The target is 6-phosphogluconolactonase from Bacteroidota.

Target sequence: MKITIGDTVEETLENTARYFVDTAVRNIDKKGSFSVALSGGSSPKKVYEILASKYAMALDWKKVHFFFGDERYVPQDHADSNYLMAKKTLFTPLAIHPSQVYAVDTSLEPAAAAAAYTQTIEKFFNGEKSALI

Starting minibinder sequence: RRIVGAIVEFESDNGSLAVVINANETGDSPDPDIMPNIFPDDPNLELDSSILEPSRDGDKTTVEVRFDGEVYTIEFTEDAVRVYDEDGNLVEEQ

The two are predicted to dock like this:
Amino acid sequence: MKITIGDTVEETLENTARYFVDTAVRNIDKKGSFSVALSGGSSPKKVYEILASKYAMALDWKKVHFFFGDERYVPQDHADSNYLMAKKTLFTPLAIHPSQVYAVDTSLEPAAAAAAYTQTIEKFFNGEKSALI
Amino acid sequence: RRIVGAIVEFESDNGSLAVVINANETGDSPDPDIMPNIFPDDPNLELDSSILEPSRDGDKTTVEVRFDGEVYTIEFTEDAVRVYDEDGNLVEEQ
């Protein structure tokens, strides 16, 4: 367990982006891919902007798989969607392919959406393990 | 020195979690923006890890975190960041 302190909001955002990049590079070097669960909010948006600009060339973005740790129960094209925010600030600027993005199906009822998303996560990791064996 | 933000990193053999806490950008009061980042090597870590609802009492922000089946409490203030296990033991501090 480690704590990194920021003396400004901007320093904390930069520290977060650097942590993301360092973690991604280690995982890509070690196992050929990197999986991350994204969040909503104003701090994640600013971090994504830093990643897509300053760190656009810092790692092999084709090897990243994006999941969502939380999502609002709204359509994916809604202004409050975490998917839409990530698409505008991160995926489109980096030319992330849709096959790399595992969005929550918000057209389903909330409990069904959560269950389908759990199955999506499990299927991804089971497929990865099978390919490595 | 005034603490404005922190990254609290949790690691296990199954993956990692980073909790990002930032003070309010307006500076009127600490109102942390919680940003969980789960880097799973195992789907059970993704499914078993979450941030519980944060609370605030004056200038102290408390975030409960479930990571790899364990519960932790993060206390964030201008003077210190502290992490406690579910038994109330201090396990990390800055």
């Amino acid at each position: 367990m480690k704590i990194t302190i920021g003396d400004t909001v901007e320093e904390t955002l930069e520290n977060t982006a650097r942590y993301f990049v360092d973690t991604a590079v280690r995982n890509i070097d070690k196992k050929g891919s990197f999986s991350v669960a994204l969040s909503g909010g104003s701090s994640p948006k600013k971090v994504y902007e830093i990643l897509a600009s300053k760190y656009a060339m810092a790692l092999d973005w084709k090897k990243v798989h994006f999941f969502f740790g939380d999502e609002r129960y709204v359509p994916q094209d809604h202004a409050d969607s975490n998917y839409l925010m990530a698409k505008k600030t991160l995926f489109t600027p980096l030319a992330i392919h849709p096959s790399q993005v595992y969005a929550v199906d918000t057209s389903l009822e909330p409990a069904a959406a959560a269950a389908a998303y759990t199955q999506t996560i499990e299927k991804f990791f089971n497929g990865e393990k099978s390919a490595l064996i | 020195r005034r603490i404005v933000g922190a990254i609290v990193e949790f690691e296990s053999d199954n993956g990692s979690l980073a909790v990002v806490i930032n003070a309010n950008e307006t500076g009127d009061s600490p109102d942390p923006d919680i940003m969980p980042n789960i880097f799973p090597d195992d789907p059970n870590l993704e499914l078993d890890s979450s941030i519980l609802e944060p609370s605030r009492d004056g200038d102290k922000t408390t975030v409960e975190v479930r990571f790899d089946g364990e519960v932790y409490t993060i206390e964030f203030t201008e003077d210190a960041v502290r992490v406690y296990d579910e038994d109330g033991n201090l396990v990390e501090e800055q």

Every complex described here is a computed model, and every binding outcome is a prediction drawn from such models rather than a measurement.

The first candidate, carrying D41→V and V83→I, looks in prediction like neither a better nor a worse binder than its parent, the starting design. The binder's loop residue D41 only grazes target K31 and F125, and valine finds no lasting partner. In a binder strand, I83 keeps the contact with target M1 and reaches target I3, but binder V8 loses its own contact there. These small shifts may cancel, and neither replacement is kept.

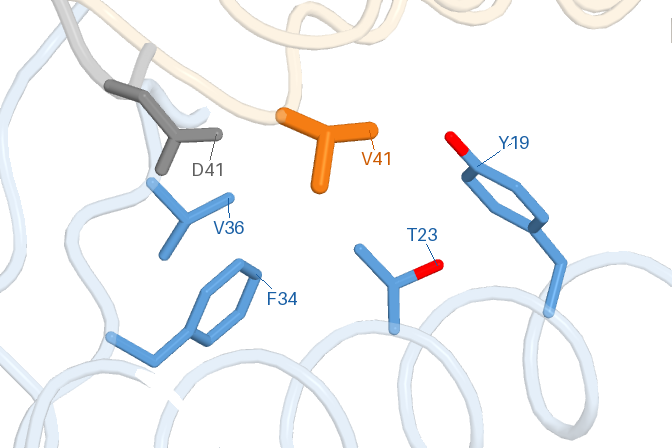
D41→V near target Y19, T23, F34 and V36, with the old binder laid onto the new pose, the old side chain gray, the new one orange and target residues blue. The close-ups each come from a single predicted structure, whose polar contacts are dashed; the text goes by what most predictions agree on, which may be fewer bonds.

When D33→N is applied, predicted binding should stay about the same. Aspartate and asparagine at this strand position both touch target S43 and hydrogen-bond to it, which suggests that the negative charge is dispensable. The parent keeps D33.

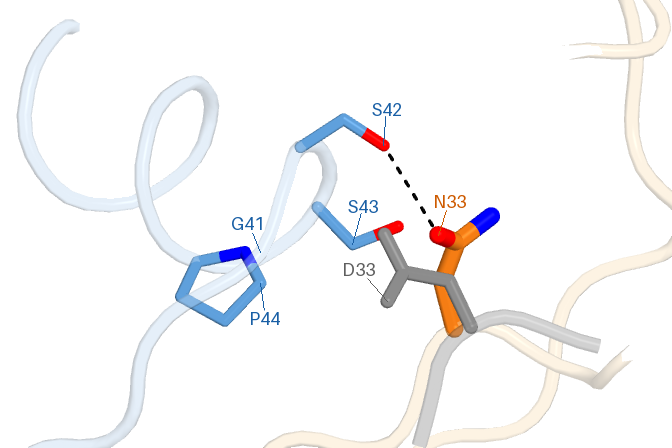
D33→N beside target G41, S42, S43 and P44.

In comparison to the parent, the candidate carrying I7→L and Q94→N shows a gain in predicted affinity. Both strand positions keep their hydrogen bonds to the target backbone, at T4 and I3 respectively. Leucine branches farther from the backbone than isoleucine, and it trades target T16 for Y19 while staying against N15. Binder N94 still lies against target I3 and I5, while binder R1 loses its salt bridge to target D7. Leucine meeting an aromatic ring is a plausible source of the gain, but neither replacement is tested alone. Both pass into the new parent.

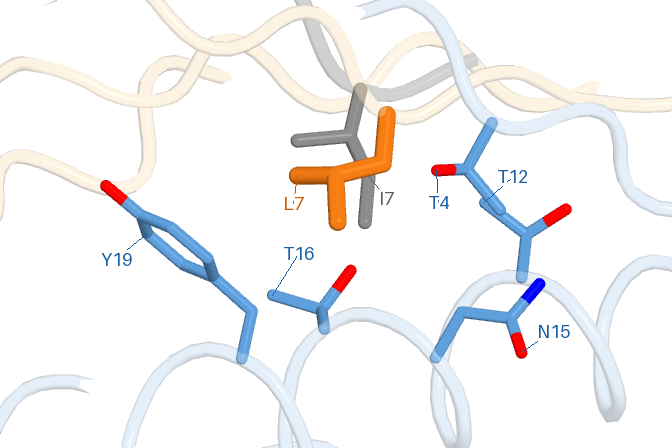
I7→L among target T4, T12, N15, T16 and Y19.

Against the target, the P43→A candidate is predicted to perform on par with the parent. In the binder's helix, proline touches target I121, E122 and F125, whereas alanine reaches only F125. The extra contacts apparently add little, and the parent is unchanged.

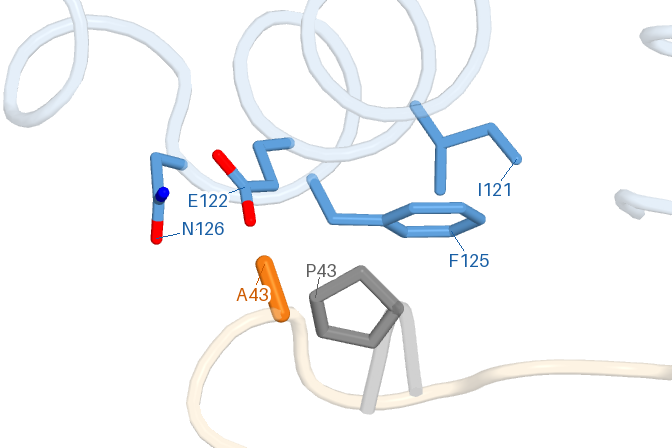
P43→A near target I121, E122, F125 and N126.

Next comes P36→A, and this candidate is expected to bind more strongly than the parent. Proline in this binder strand only brushes target V36, A37 and S39, whereas alanine makes a backbone-to-backbone hydrogen bond with S39. Proline lacks an amide hydrogen and restricts the backbone, so replacing it probably lets the strand pair more closely with the target. Binder E25, I38 and F39 also gain contacts with target V9, A37 and F20 respectively, although binder D33 loses its hydrogen bond to target S43. This candidate becomes the parent.

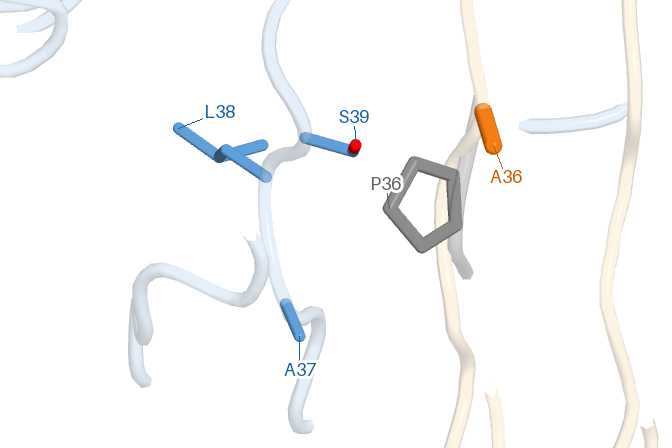
P36→A alongside target A37, L38 and S39.

The D42→S candidate looks, as modelled, no better and no worse than the parent. Either side chain in this binder loop merely skims target F125, so there seems little to gain or lose. Binder L47 picks up target I121, but the replacement is not adopted.

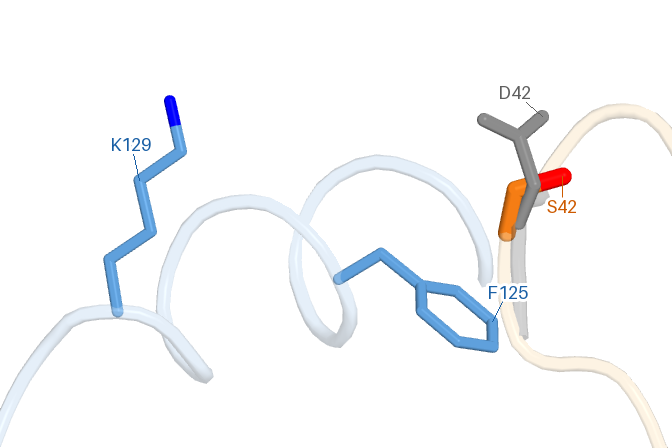
D42→S near target F125 and K129.

When D42→S and L45→F are applied together, binding is predicted to weaken. Since the serine alone is neutral, suspicion falls on the phenylalanine. Neither residue at binder helix position 45 holds a steady contact with the target, yet neighbouring E46 loses target A37, F67 and I121, while binder L47 again gains I121. The bulkier ring may shift the helix and so act indirectly. The parent stands.

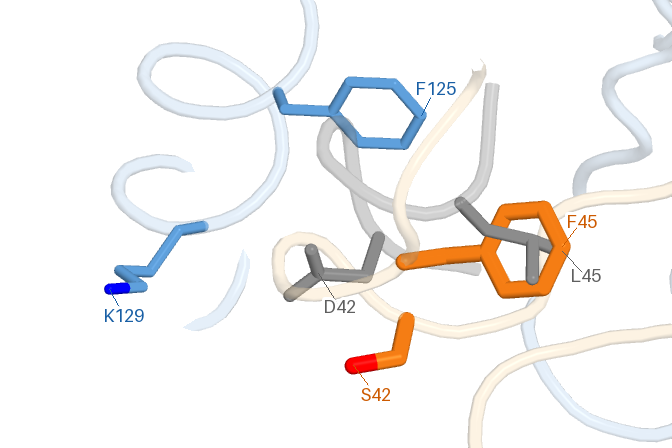
D42→S and L45→F, shown with target F125 and K129.

Compared with the parent, the binder carrying V4→A shows essentially no change in computed affinity. Alanine gives up target D7 and V9 but keeps T8 and the backbone hydrogen bond to G6, and binder V83 gains target I3. Backbone pairing may matter more than side-chain size at this strand position. V4 stays.

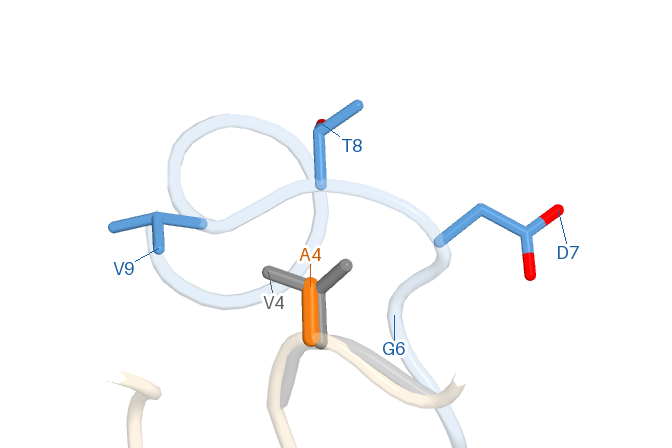
V4→A beside target G6, D7, T8 and V9.

Against the target, the candidate with L7→Y and E46→G is predicted to perform far worse than the parent. Tyrosine keeps the backbone bond to target T4 and the contact with Y19, but leans on T4 in place of N15. Glycine, having no side chain, loses the glutamate's contacts with target A37, F67 and I121. The backbone bond between binder V4 and target G6 also disappears. A large ring may disturb strand pairing while glycine loosens the helix, though their shares cannot be separated. Both are discarded.

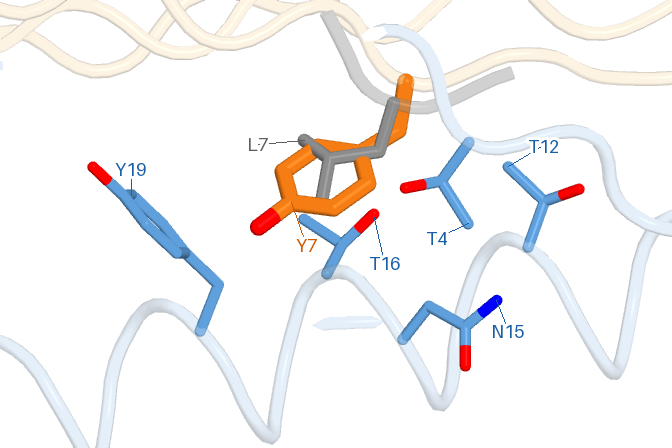
L7→Y among target T4, T12, N15, T16 and Y19.

With E9→D and E46→D, the binder is expected to bind more weakly than the parent. Each replacement keeps the charge and shortens the side chain by one carbon. In its strand, binder D9 preserves the backbone bond to target K2 and the contacts with K2 and Y19, but binder D46 no longer reaches target A37, F67 or I121. Binder I38 also loses its packing against target A37, and new hydrogen bonds from binder E11 and N37 do not make up the difference. Lost reach at 46 is the likelier cause, though it is not isolated. Neither replacement is kept.

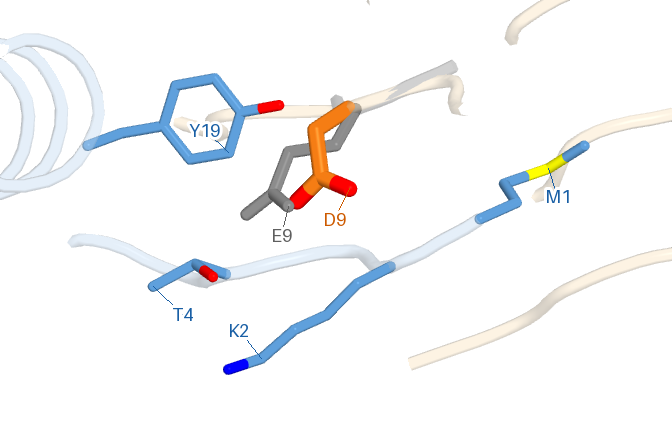
E9→D near target M1, K2, T4 and Y19.

The V83→F candidate looks like a worse binder than the parent in prediction. Phenylalanine touches target M1 just as valine does, but binder F10, Y72 and V91 all lose that methionine, while binder V8 gains it. Isoleucine at 83 appears tolerated in the first candidate, so the larger ring probably crowds a hydrophobic pocket that the binder forms around M1. The valine remains.

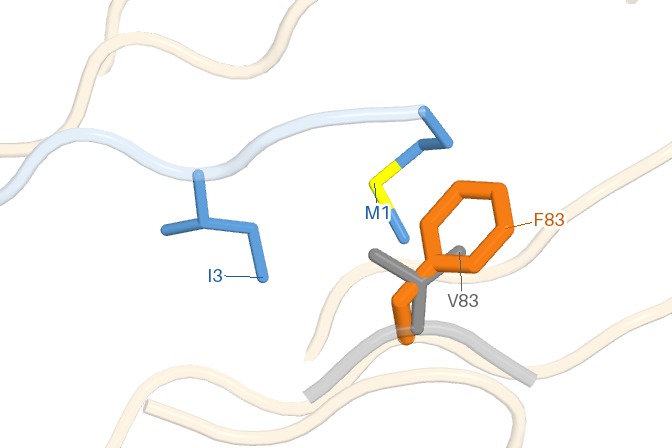
V83→F beside target M1 and I3.

When I38→P is applied, the modelled hold on the target should weaken. Isoleucine in this binder strand rests against target A37 and pairs with its backbone. Proline does neither and only grazes target S35 and V36, probably because it cannot donate a backbone hydrogen bond. Its neighbours shift too, with binder F39 exchanging target Y19 and F20 for F67 and binder M35 leaving target S43. The parent keeps I38.

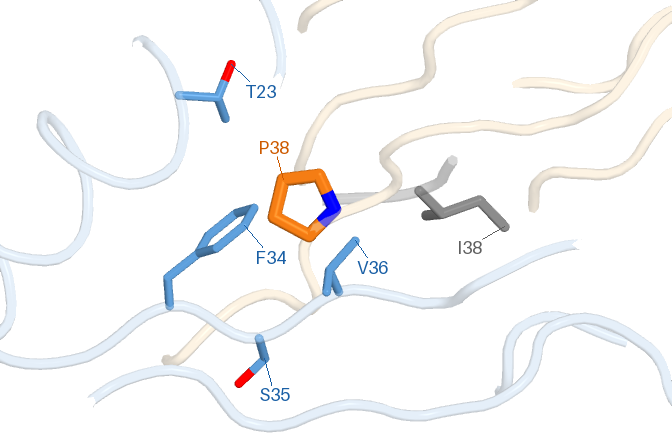
I38→P near target T23, F34, S35 and V36, with the old binder laid onto the new pose.

Relative to the parent, the candidate carrying E25→I shows about the same predicted affinity. Glutamate in this binder loop touches target V9, while isoleucine lies against target S43 and K46 instead. The exchange seems to be an even one and is not carried forward.

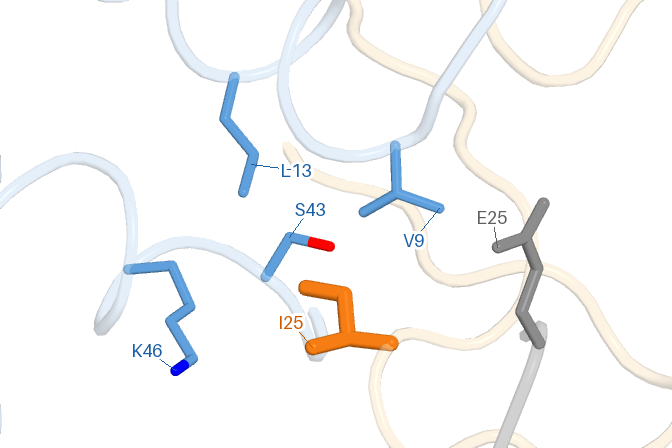
E25→I with target V9, L13, S43 and K46, the old binder superimposed on the new pose.

Against the target, the P40→T candidate is computed to perform worse than the parent. Proline, at the end of a binder strand, rests on target S35 and F125. Threonine gains a backbone bond to S35 but loses that packing, and binder M35 leaves target S43, although binder D41 settles against F125. Here the ring's shape and rigidity appear to be worth more than an added hydrogen bond, so P40 stays.

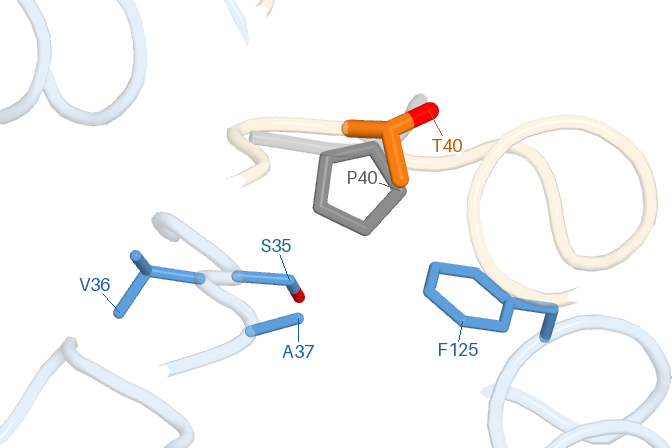
P40→T beside target S35, V36, A37 and F125.

A candidate combining D33→E and A36→P is predicted to bind more weakly than the parent. Binder D33 hydrogen-bonds to target S42, and the longer glutamate extends this to S43. The restored proline still hydrogen-bonds to target S39, but no longer backbone to backbone. Binder I38 loses its packing against target A37, and binder E46 loses target A37 and F67. The earlier gain from P36→A alone points to proline as the cause, without ruling out a role for the glutamate. Both are dropped.

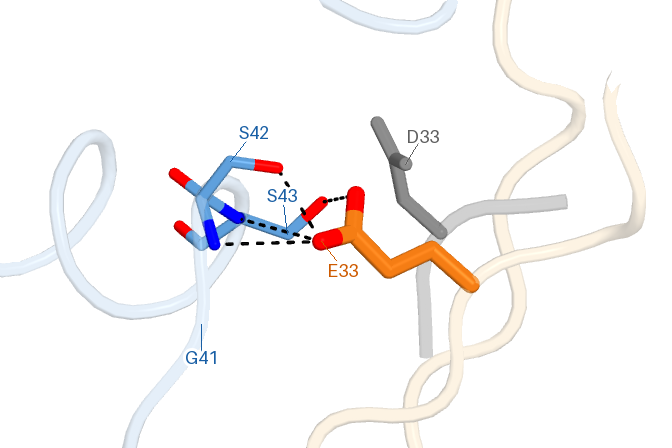
D33→E beside target G41, S42 and S43.

The F39→H candidate looks, as modelled, like a worse binder than the parent. From its binder strand, phenylalanine sits among target Y19, F20, T23, F34 and V36. Histidine keeps all but F20, and binder E46 slips from target A37 and F67. A smaller, more polar ring probably suits this largely hydrophobic patch less well, and F39 is retained.

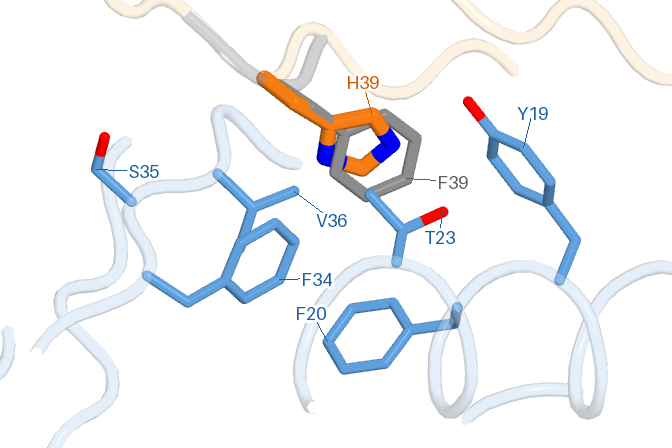
F39→H among target Y19, F20, T23, F34, S35 and V36.

The best design overall carries I7→L, P36→A and Q94→N. It is predicted to bind far better than the starting design, and its interface is modelled with confidence.

Final sequence: RRIVGALVEFESDNGSLAVVINANETGDSPDPDIMANIFPDDPNLELDSSILEPSRDGDKTTVEVRFDGEVYTIEFTEDAVRVYDEDGNLVEEN

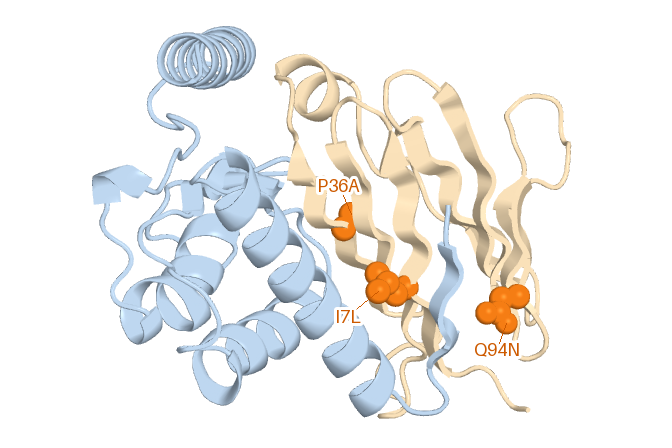
The whole final complex, with the target pale blue, the binder pale orange and the side chains that differ from the start as orange spheres.

The predictions favor a binder that pairs backbones with two stretches of this target. Binder positions 4, 5, 7 and 9 bond along target K2 to G6, while positions 36 and 38 bond to target S39 and A37. Alanine at 36 and isoleucine at 38 suit that pairing, and proline is best avoided at both. At 40, however, proline against target F125 is preferred to threonine.

Among binder side chains, the models favor phenylalanine at 39 for the hydrophobic patch around target F20, and a modest aliphatic residue at 83 that leaves room for target M1. Leucine at 7, against target Y19, is favored together with asparagine at 94. Glutamate at 46 appears useful for its reach to target A37, F67 and I121, though that evidence comes from paired replacements and indirect shifts. Bulky rings at 45 and 83, and possibly at 7, are disfavored. Binder positions 4, 25, 33, 41, 42 and 43 each accept at least one replacement with little predicted effect, so they seem the safer places to vary.